User: The target is CopZ, a copper chaperone from Bacteroides, and the binder is a nanobody. What site does it cover?

Target sequence: MKTKLILSVFAIFFAINTVSAKEIKSLTLKVEDMMCEIHEAKITNMLRFEKGVKEIKTDVPSRIVIIKYDAEKNTPEKLIKSFEKVKCTAVLVPDTTEKKTDK

Starting nanobody: EVQLVESGGGLVQPGRSLTLSCAASGFTFSEYDMGWYRQAPGKQRELVAAIWDYGANYADSVKGRFTISRDNAKNSIYLQMNSLRPEDTALYYCAAVLKFSPILYWGQGTQVTVSS

In silico complex, binder last:
């Protein structure tokens, strides 16, 4: 009986400590216009100046760009539109959670 | 036909400077993005610096030491290489690519050797 009040106070402290833990999000894009390292360099230079961009990974053979960003400062739609600055089109990569059937 | 001719390579001591030049002909210069690549013995060719209408970018290994520049009137790009290190030793190639095309054009290369 005496322990129920302690659990209530503990839950309040736990809620306070979880604020803003998941502000960095990842966006994966297909950029068919990224055909060589010179194109890659131009795209990377542009993205470094977009608000909230924290990390950029590129792979020229697969045409994949992965952007980690602060979701309070930018959105997928704005990041995709930013490719117009370098006259490229970026397309959201379909969800990769699709896997084989169980059993 | 597209031609790219590099010059300015040589043998230099560590800490010294060189300027590479690339003269382009056979195309409308303003329609191409350009860059410098290098290839050291036994290594893959790597992009060192790239330049386009409104900006440039550099490999991490050369940032702060190398500067790419472009002179549209002379149809040329340049690579100013400062504080040279032995690991900068390579054959340096000028490259040009039509904006948003997979076809790169290459020069013959100019050798840079950094040794004491």
């Amino acid at each position: 009986m005496k322990t129920k009040l302690i659990l209530s106070v503990f839950a309040i402290f736990f809620a306070i400590n979880t604020v803003s833990a998941k502000e960095i999000k990842s966006l994966t894009l297909k950029v068919e216009d990224m055909m060589c390292e010179i194109h890659e360099a131009k795209i990377t230079n542009m993205l470094r100046f977009e608000k909230g961009v924290k990390e950029i990974k590129t792979d020229v053979p697969s045409r994949i760009v992965i952007i980690k960003y602060d979701a309070e400062k930018n959105t997928p739609e704005k990041l995709i539109k930013s490719f117009e600055k370098v006259k490229c089109t970026a397309v959201l990569v379909p969800d990769t959670t699709e896997k084989k059937t169980d059993k | 036909e597209v031609q790219l001719v590099e010059s300015g390579g040589g043998l230099v001591q560590p800490g010294r400077s060189l300027t590479l030049s690339c003269a382009a002909s056979g195309f409308t210069f303003s329609e191409y993005d350009m860059g410098w690549y290098r290839q050291a013995p036994g290594k893959q060719r790597e992009l060192v610096a790239a330049i386009w209408d409104y900006g440039a970018n550099y490999a991490d290994s050369v940032k702060g030491r190398f500067t790419i520049s472009r002179d549209n009137a002379k149809n040329s790009i340049y690579l100013q290489m400062n504080s040279l290190r032995p690991e900068d030793t390579a054959l340096y190639y000028c490259a040009a690519v039509l904006k948003f095309s997979p076809i790169l054009y290459w020069g013959q290369g100019t050798q840079v050797t950094v040794s004491s």

Advisor: The site is mostly helical, spanning target residues from Asp33 to Arg48, plus Lys85 to Lys87. Numbering runs sequentially along each chain, not by an antibody scheme. All structures and binding effects here are computed, not measured.

User: Each trial mutates the best design so far, the template. What does Asn57Ser do?

Advisor: It is predicted to leave binding about unchanged, so the template stays. In CDR2, Asn57 hydrogen-bonds to target Arg48 and the Ala41 backbone and rests against Ala41 and Asn45. Serine keeps only the Ala41 packing, and binder Tyr54 loses its bond to the target Lys85 backbone, suggesting these bonds are dispensable here.

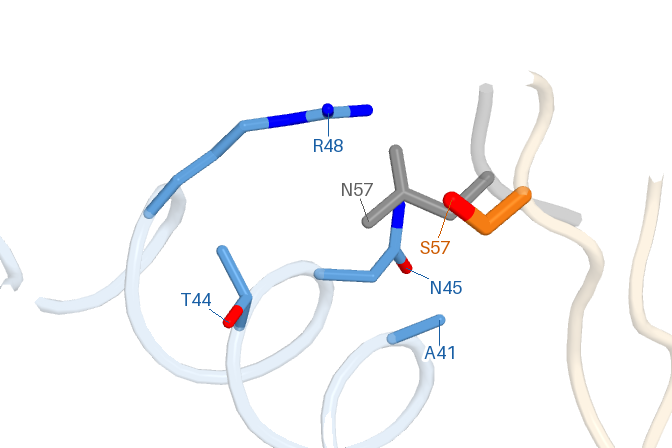
Asn57Ser beside target Ala41, Thr44, Asn45 and Arg48, with the old side chain gray, the new orange and the target blue. In every panel, a dashed line is a polar contact in that particular model; the text goes by what most predictions agree on, which may be fewer bonds.

User: And Gly35Pro with Ala56Gly?

Advisor: The pair is predicted to diminish binding. Gly35 in CDR1 grazes target Ile38, and the Ala56 backbone in CDR2 bonds to target Asn45. The variant has no reliable placement, though either mutation could alter the backbone's shape.

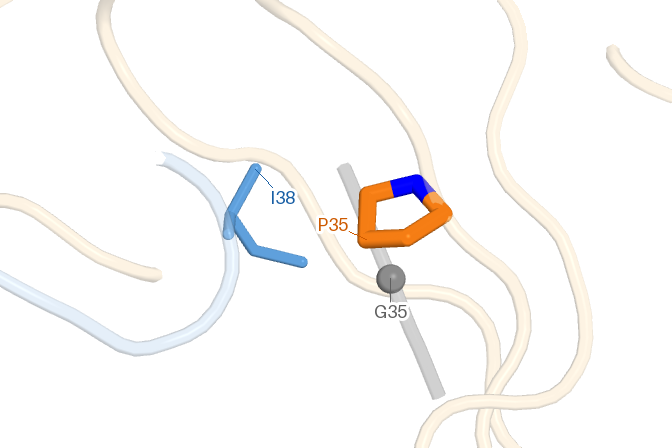
Gly35Pro beside target Ile38.

User: What about Trp52Ser with Phe100Asn?

Advisor: By the model, this variant is far less likely to bind. Trp52 in CDR2 covers target Ala41, Lys42 and Asn45, while Phe100 in CDR3 meets target Asp33 and Lys87. Both rings go at once and no dependable complex emerges, so neither takes the blame alone.

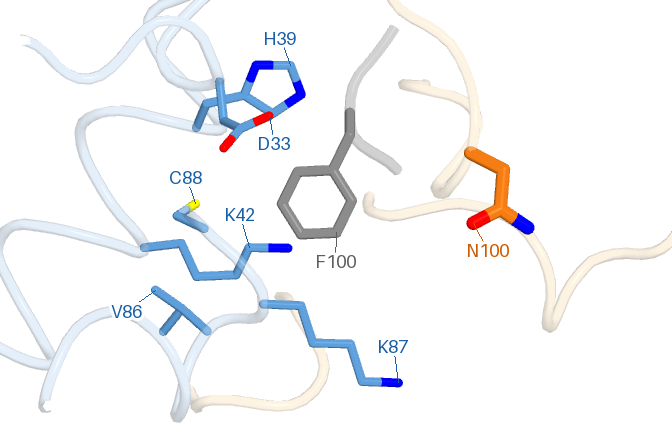
Phe100Asn overlaid on the template's pose, near target Asp33 and Lys87.

User: Ala95Gly with Leu98Lys?

Advisor: These are predicted to diminish binding sharply. The original CDR3 residues only brush target Ile38 and His39, respectively, and the variant's position is uncertain, so contacts do not explain the drop.

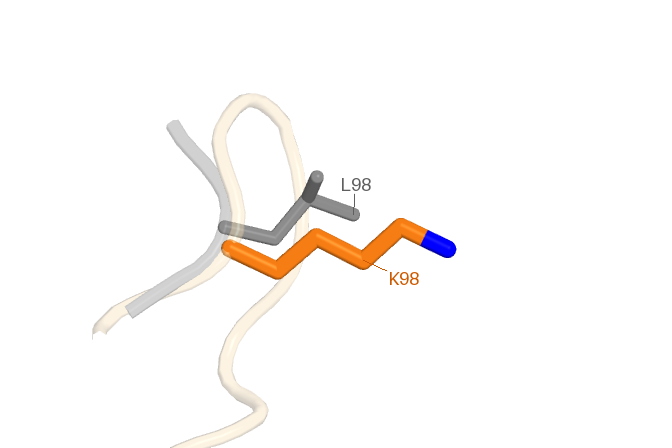
Leu98Lys overlaid on the template's pose, with no target residue near enough to draw.

User: How do Asp33Gln, Trp52Met and Lys99His fare?

Advisor: The model makes binding less likely. Binder Asp33 in CDR1 forms a salt bridge with target Lys42, which Trp52 and, lightly, Lys99 also touch. The new contacts are unresolved, but neutral glutamine cannot keep that charge pair, which may contribute.

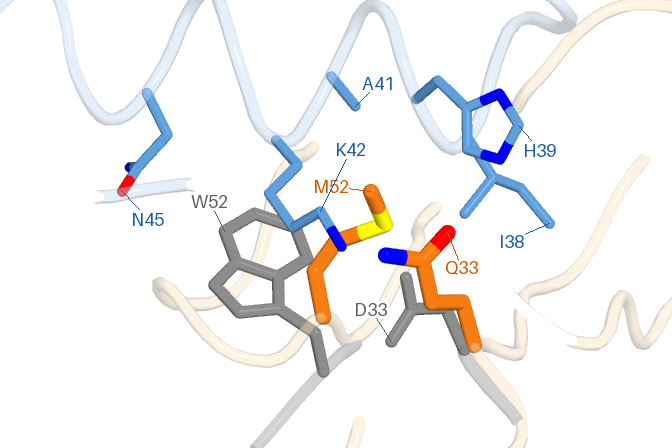
Trp52Met and Asp33Gln overlaid on the template's pose, near target Ala41, Lys42 and Asn45.

User: Ala50Asp, Trp52Glu and Ser101Phe?

Advisor: Together they are predicted to diminish binding greatly, leaving no trustworthy pose. Ala50 sits against target Ile38, and Ser101 skims target Met35 and His39. Replacing Ala50 and Trp52 with acids may bury charges that prefer water.

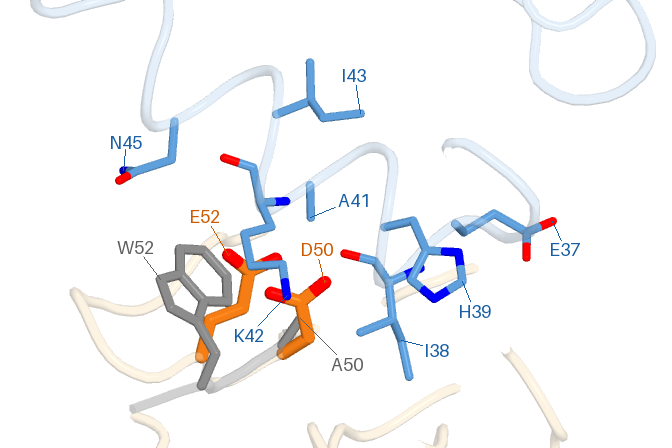
Trp52Glu and Ala50Asp overlaid on the template's pose, near target Glu37, Ile38 and Lys42.

User: What does Ala95Tyr do alone?

Advisor: The nanobody becomes far less likely to bind, by the model. Alanine just reaches target Ile38. Tyrosine's contacts cannot be assigned, but its ring may be too large for that space.

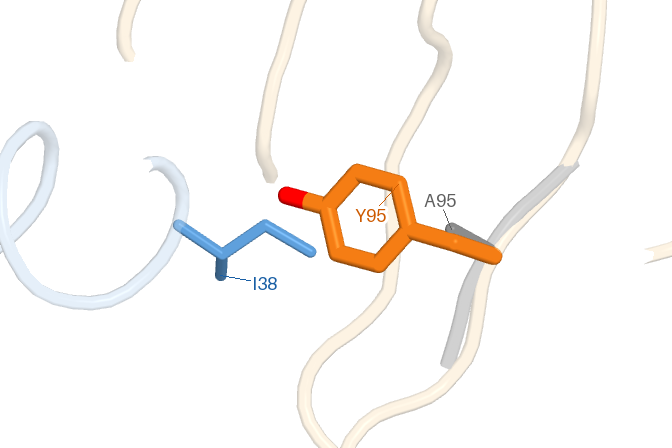
Ala95Tyr overlaid on the template's pose, near target Ile38.

User: And Ala95Lys?

Advisor: It too is predicted to diminish binding severely, with no settled pose. Lysine would bring length and charge toward hydrophobic target Ile38. With the tyrosine result, this suggests a tight spot suited to alanine.

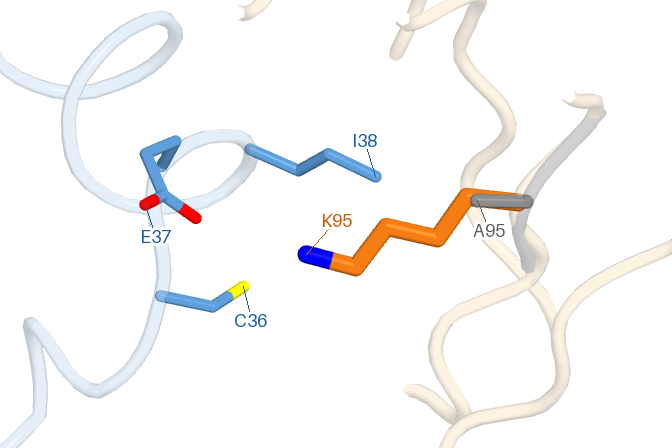
Ala95Lys overlaid on the template's pose, near target Cys36, Glu37 and Ile38.

User: Phe100Ile, Ser101Gly and Leu104Tyr?

Advisor: This variant is less likely to bind, by the model. It reshapes CDR3 where Phe100 meets target Asp33 and Lys87 and Leu104 meets target Cys36. Without a credible pose, the cause stays open.

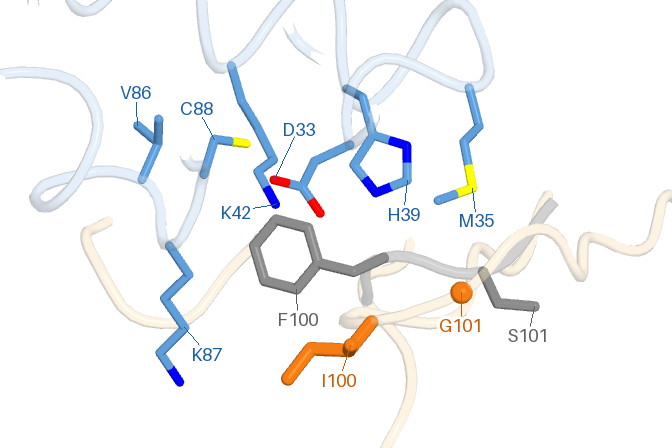
Phe100Ile and Ser101Gly near target Asp33, Met35, His39 and Lys87.

User: What about Asn57Asp with Lys99Pro?

Advisor: The pair is predicted to boost binding and becomes the template. Asp57 trades asparagine's hydrogen bonds and packing for a salt bridge with target Arg48. Pro99, like the lysine, makes only glancing contact, while binder Asp33 now also presses against target Lys42. Charge pairing or a stiffer CDR3 could help, but the trial does not separate them.

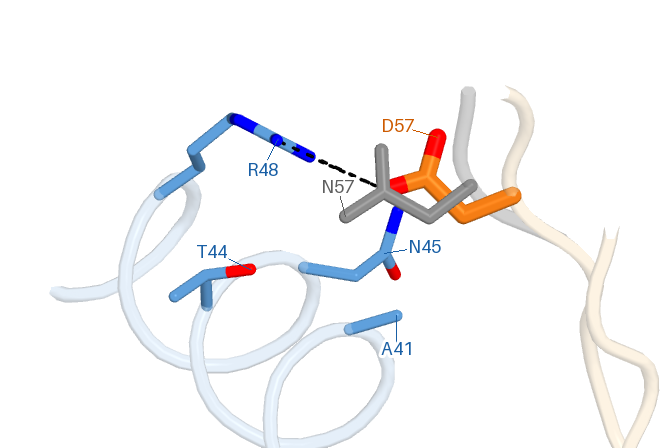
Asn57Asp near target Ala41, Thr44, Asn45 and Arg48.

User: Phe100Arg?

Advisor: By the model, binding becomes more likely, and Arg100 is carried forward. In this template phenylalanine leans on target Lys87. Arginine hydrogen-bonds to that residue's backbone and lies against target Asp33, so a long, positive hydrogen-bond donor seems to suit these polar loops.

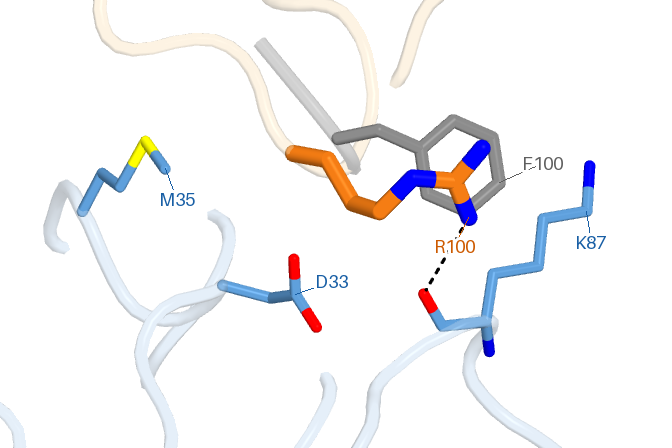
Phe100Arg near target Asp33, Met35 and Lys87.

User: Trp52Thr, Arg100Phe and Pro102Arg?

Advisor: They are predicted to diminish binding steeply. The set removes the Trp52 ring, undoes the favorable arginine and replaces Pro102, which rests on target Met35. The variant cannot be placed reliably, and any of these could matter.

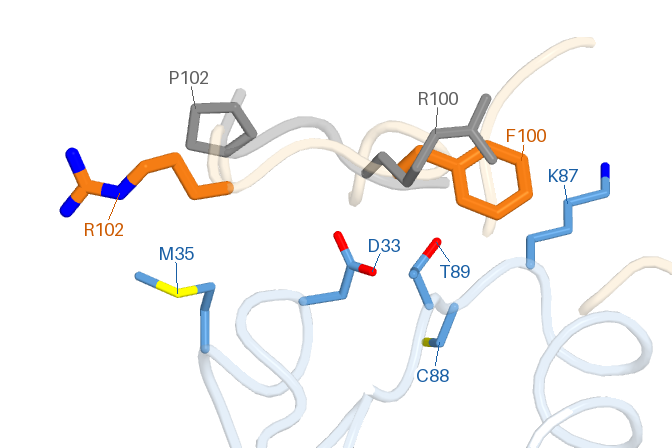
Arg100Phe and Pro102Arg near target Asp33, Met35 and Lys87.

User: How does Ala56Thr fare?

Advisor: It is about as likely to bind, by the model, and is not kept. Ala56 only grazes target Asn45 in this template. Threonine bonds to it through the backbone, with no evident benefit.

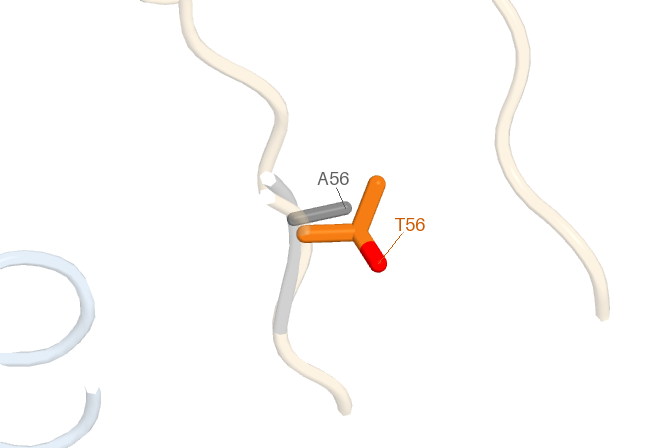
Ala56Thr, with no target residue near enough to draw.

User: Trp52Thr with Arg100Gly?

Advisor: The model rates this far less likely to bind and gives no firm pose. Threonine offers the target helix less surface than tryptophan, and glycine has no side chain to reach target Asp33 or Lys87. Both patches may suffer together.

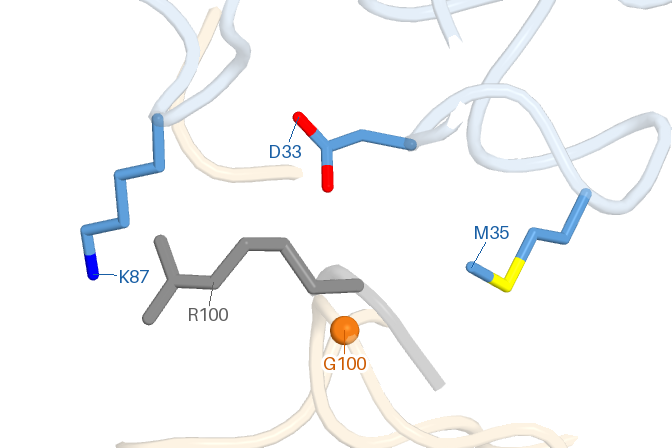
Arg100Gly overlaid on the template's pose, near target Asp33, Met35 and Lys87.

User: Trp52Ser, Tyr54Phe and Asp57Asn?

Advisor: This combination is predicted to boost binding and becomes the template. Tyr54 hydrogen-bonds to the target Lys85 backbone, whereas Phe54 nestles among target Lys42, Met46, Lys85 and Val86, its own backbone bonding to Asn45. Ser52 keeps only tryptophan's contact with target Lys42. Asn57 gives up the Arg48 salt bridge, touching target Ala41 and bonding to Asn45. The binder's Ala56 backbone also bonds to Asn45, while its Leu47 leaves target Ile38.

Perhaps a smaller residue at 52 and the missing hydroxyl let the ring at 54 settle into a nonpolar patch. That would fit the earlier losses on replacing Trp52, which all retain Tyr54, but no mutation here is isolated.

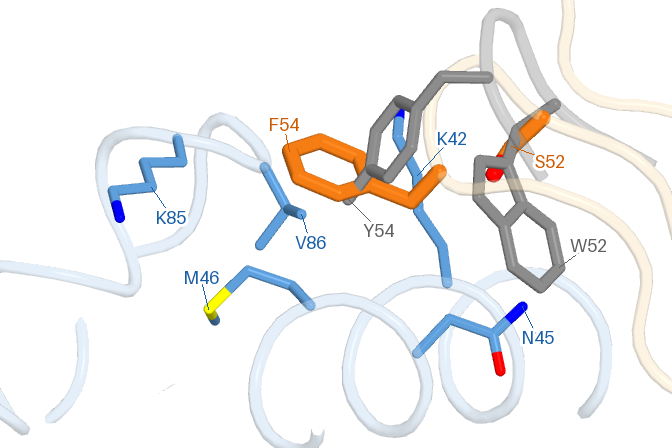
Tyr54Phe and Trp52Ser, with the old binder overlaid on the new pose, near target Lys42, Asn45, Met46, Lys85 and Val86.

User: Ser52Thr with Leu104Phe?

Advisor: These are predicted to diminish binding. Threonine keeps serine's contact with target Lys42, and phenylalanine meets target Cys36 more fully than leucine, so the contacts offer no clear explanation.

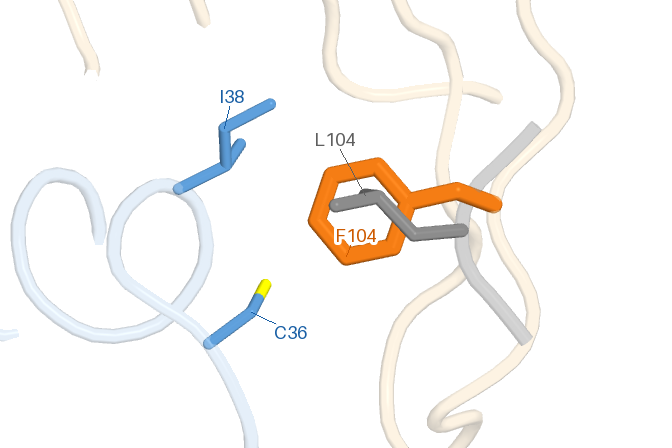
Leu104Phe near target Cys36 and Ile38.

User: What about the binder's Asp33Phe?

Advisor: Binding is far less likely, by the model. Aspartate lies against target Lys42 and pairs with its charge. Phenylalanine yields no dependable pose, suggesting that the salt bridge matters, that the ring crowds the site, or both.

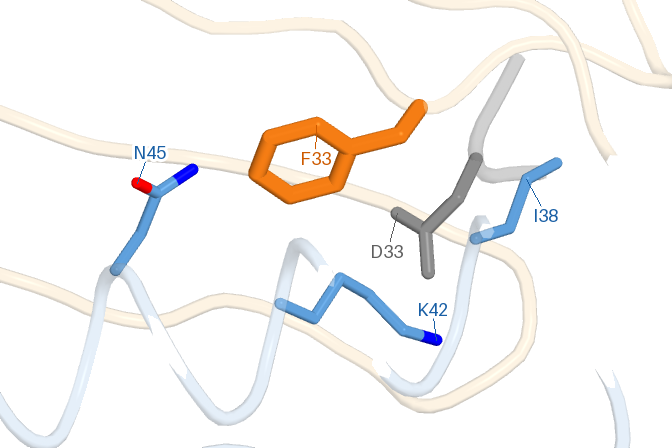
Asp33Phe near target Ile38, Lys42 and Asn45.

User: Gly55His with Arg100Trp?

Advisor: The pair is predicted to diminish binding greatly. Histidine touches target Asn45 more than glycine does, but tryptophan only skims target Asp33 and Lys87 and loses arginine's hydrogen bond. Binder Phe54 also loses its bond to target Asn45 and its packing against Met46 and Lys85, so both loops appear disturbed.

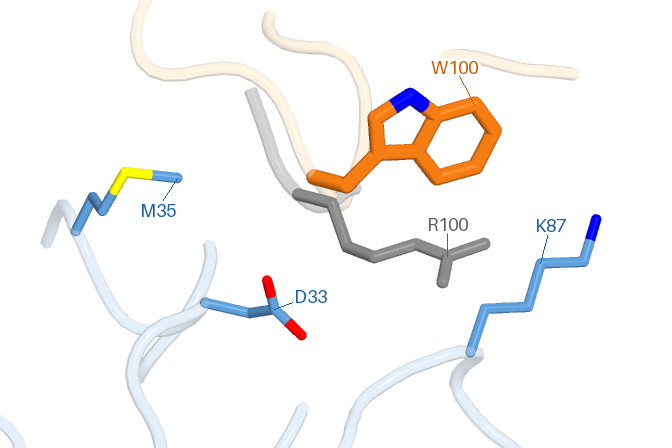
Arg100Trp near target Asp33, Met35 and Lys87.

User: And Phe54Ser?

Advisor: It is less likely to bind, by the model. Serine keeps the contacts with target Asn45 and Met46 and bonds to the Lys42 backbone, but loses the ring's packing against Lys42, Lys85 and Val86. Nonpolar coverage seems worth more here than the added hydrogen bond.

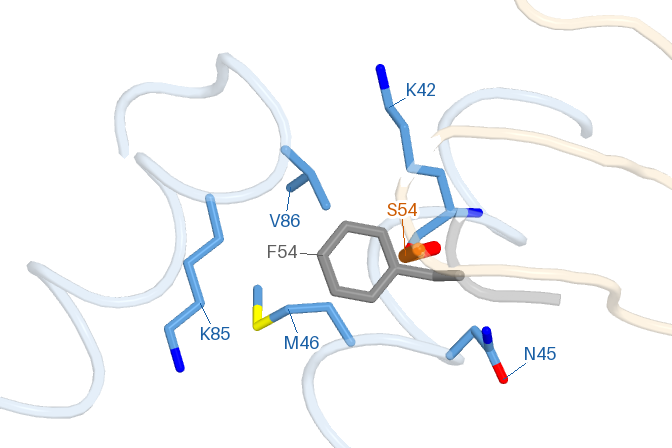
Phe54Ser near target Lys42, Asn45, Met46, Lys85 and Val86.

User: Which design is best overall, and what does this target want?

Advisor: The best carries Trp52Ser, Tyr54Phe, Lys99Pro and Phe100Arg, with position 57 back to asparagine. By the model, it is far more likely to bind than the start, and its interface is confidently predicted.

Final nanobody: EVQLVESGGGLVQPGRSLTLSCAASGFTFSEYDMGWYRQAPGKQRELVAAISDFGANYADSVKGRFTISRDNAKNSIYLQMNSLRPEDTALYYCAAVLPRSPILYWGQGTQVTVSS

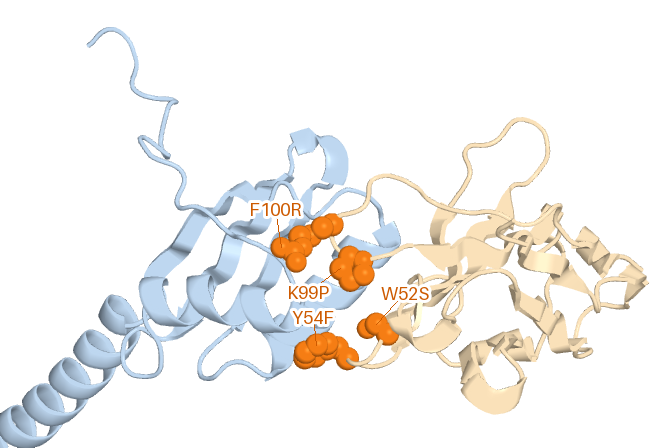
The final complex, with the target pale blue, the binder pale orange and side chains that differ from the start as orange spheres.

The predictions favor an acid at binder position 33 for target Lys42, a nonpolar ring at 54 for the patch around target Met46 and Val86, and arginine at 100 for target Asp33 and the Lys87 backbone. Ser52 and Pro99 are supported only in combination with other mutations. Around these, CDR2 hydrogen-bonds to target Asn45, while binder Tyr37, Val97 and Pro102 cover the target from Met35 to His39.

The predictions disfavor bulky residues at binder position 95, phenylalanine at 33 and serine at 54. More tentatively, since the evidence comes from combined mutations, they argue against acids at 50 and 52 and against replacing Arg100.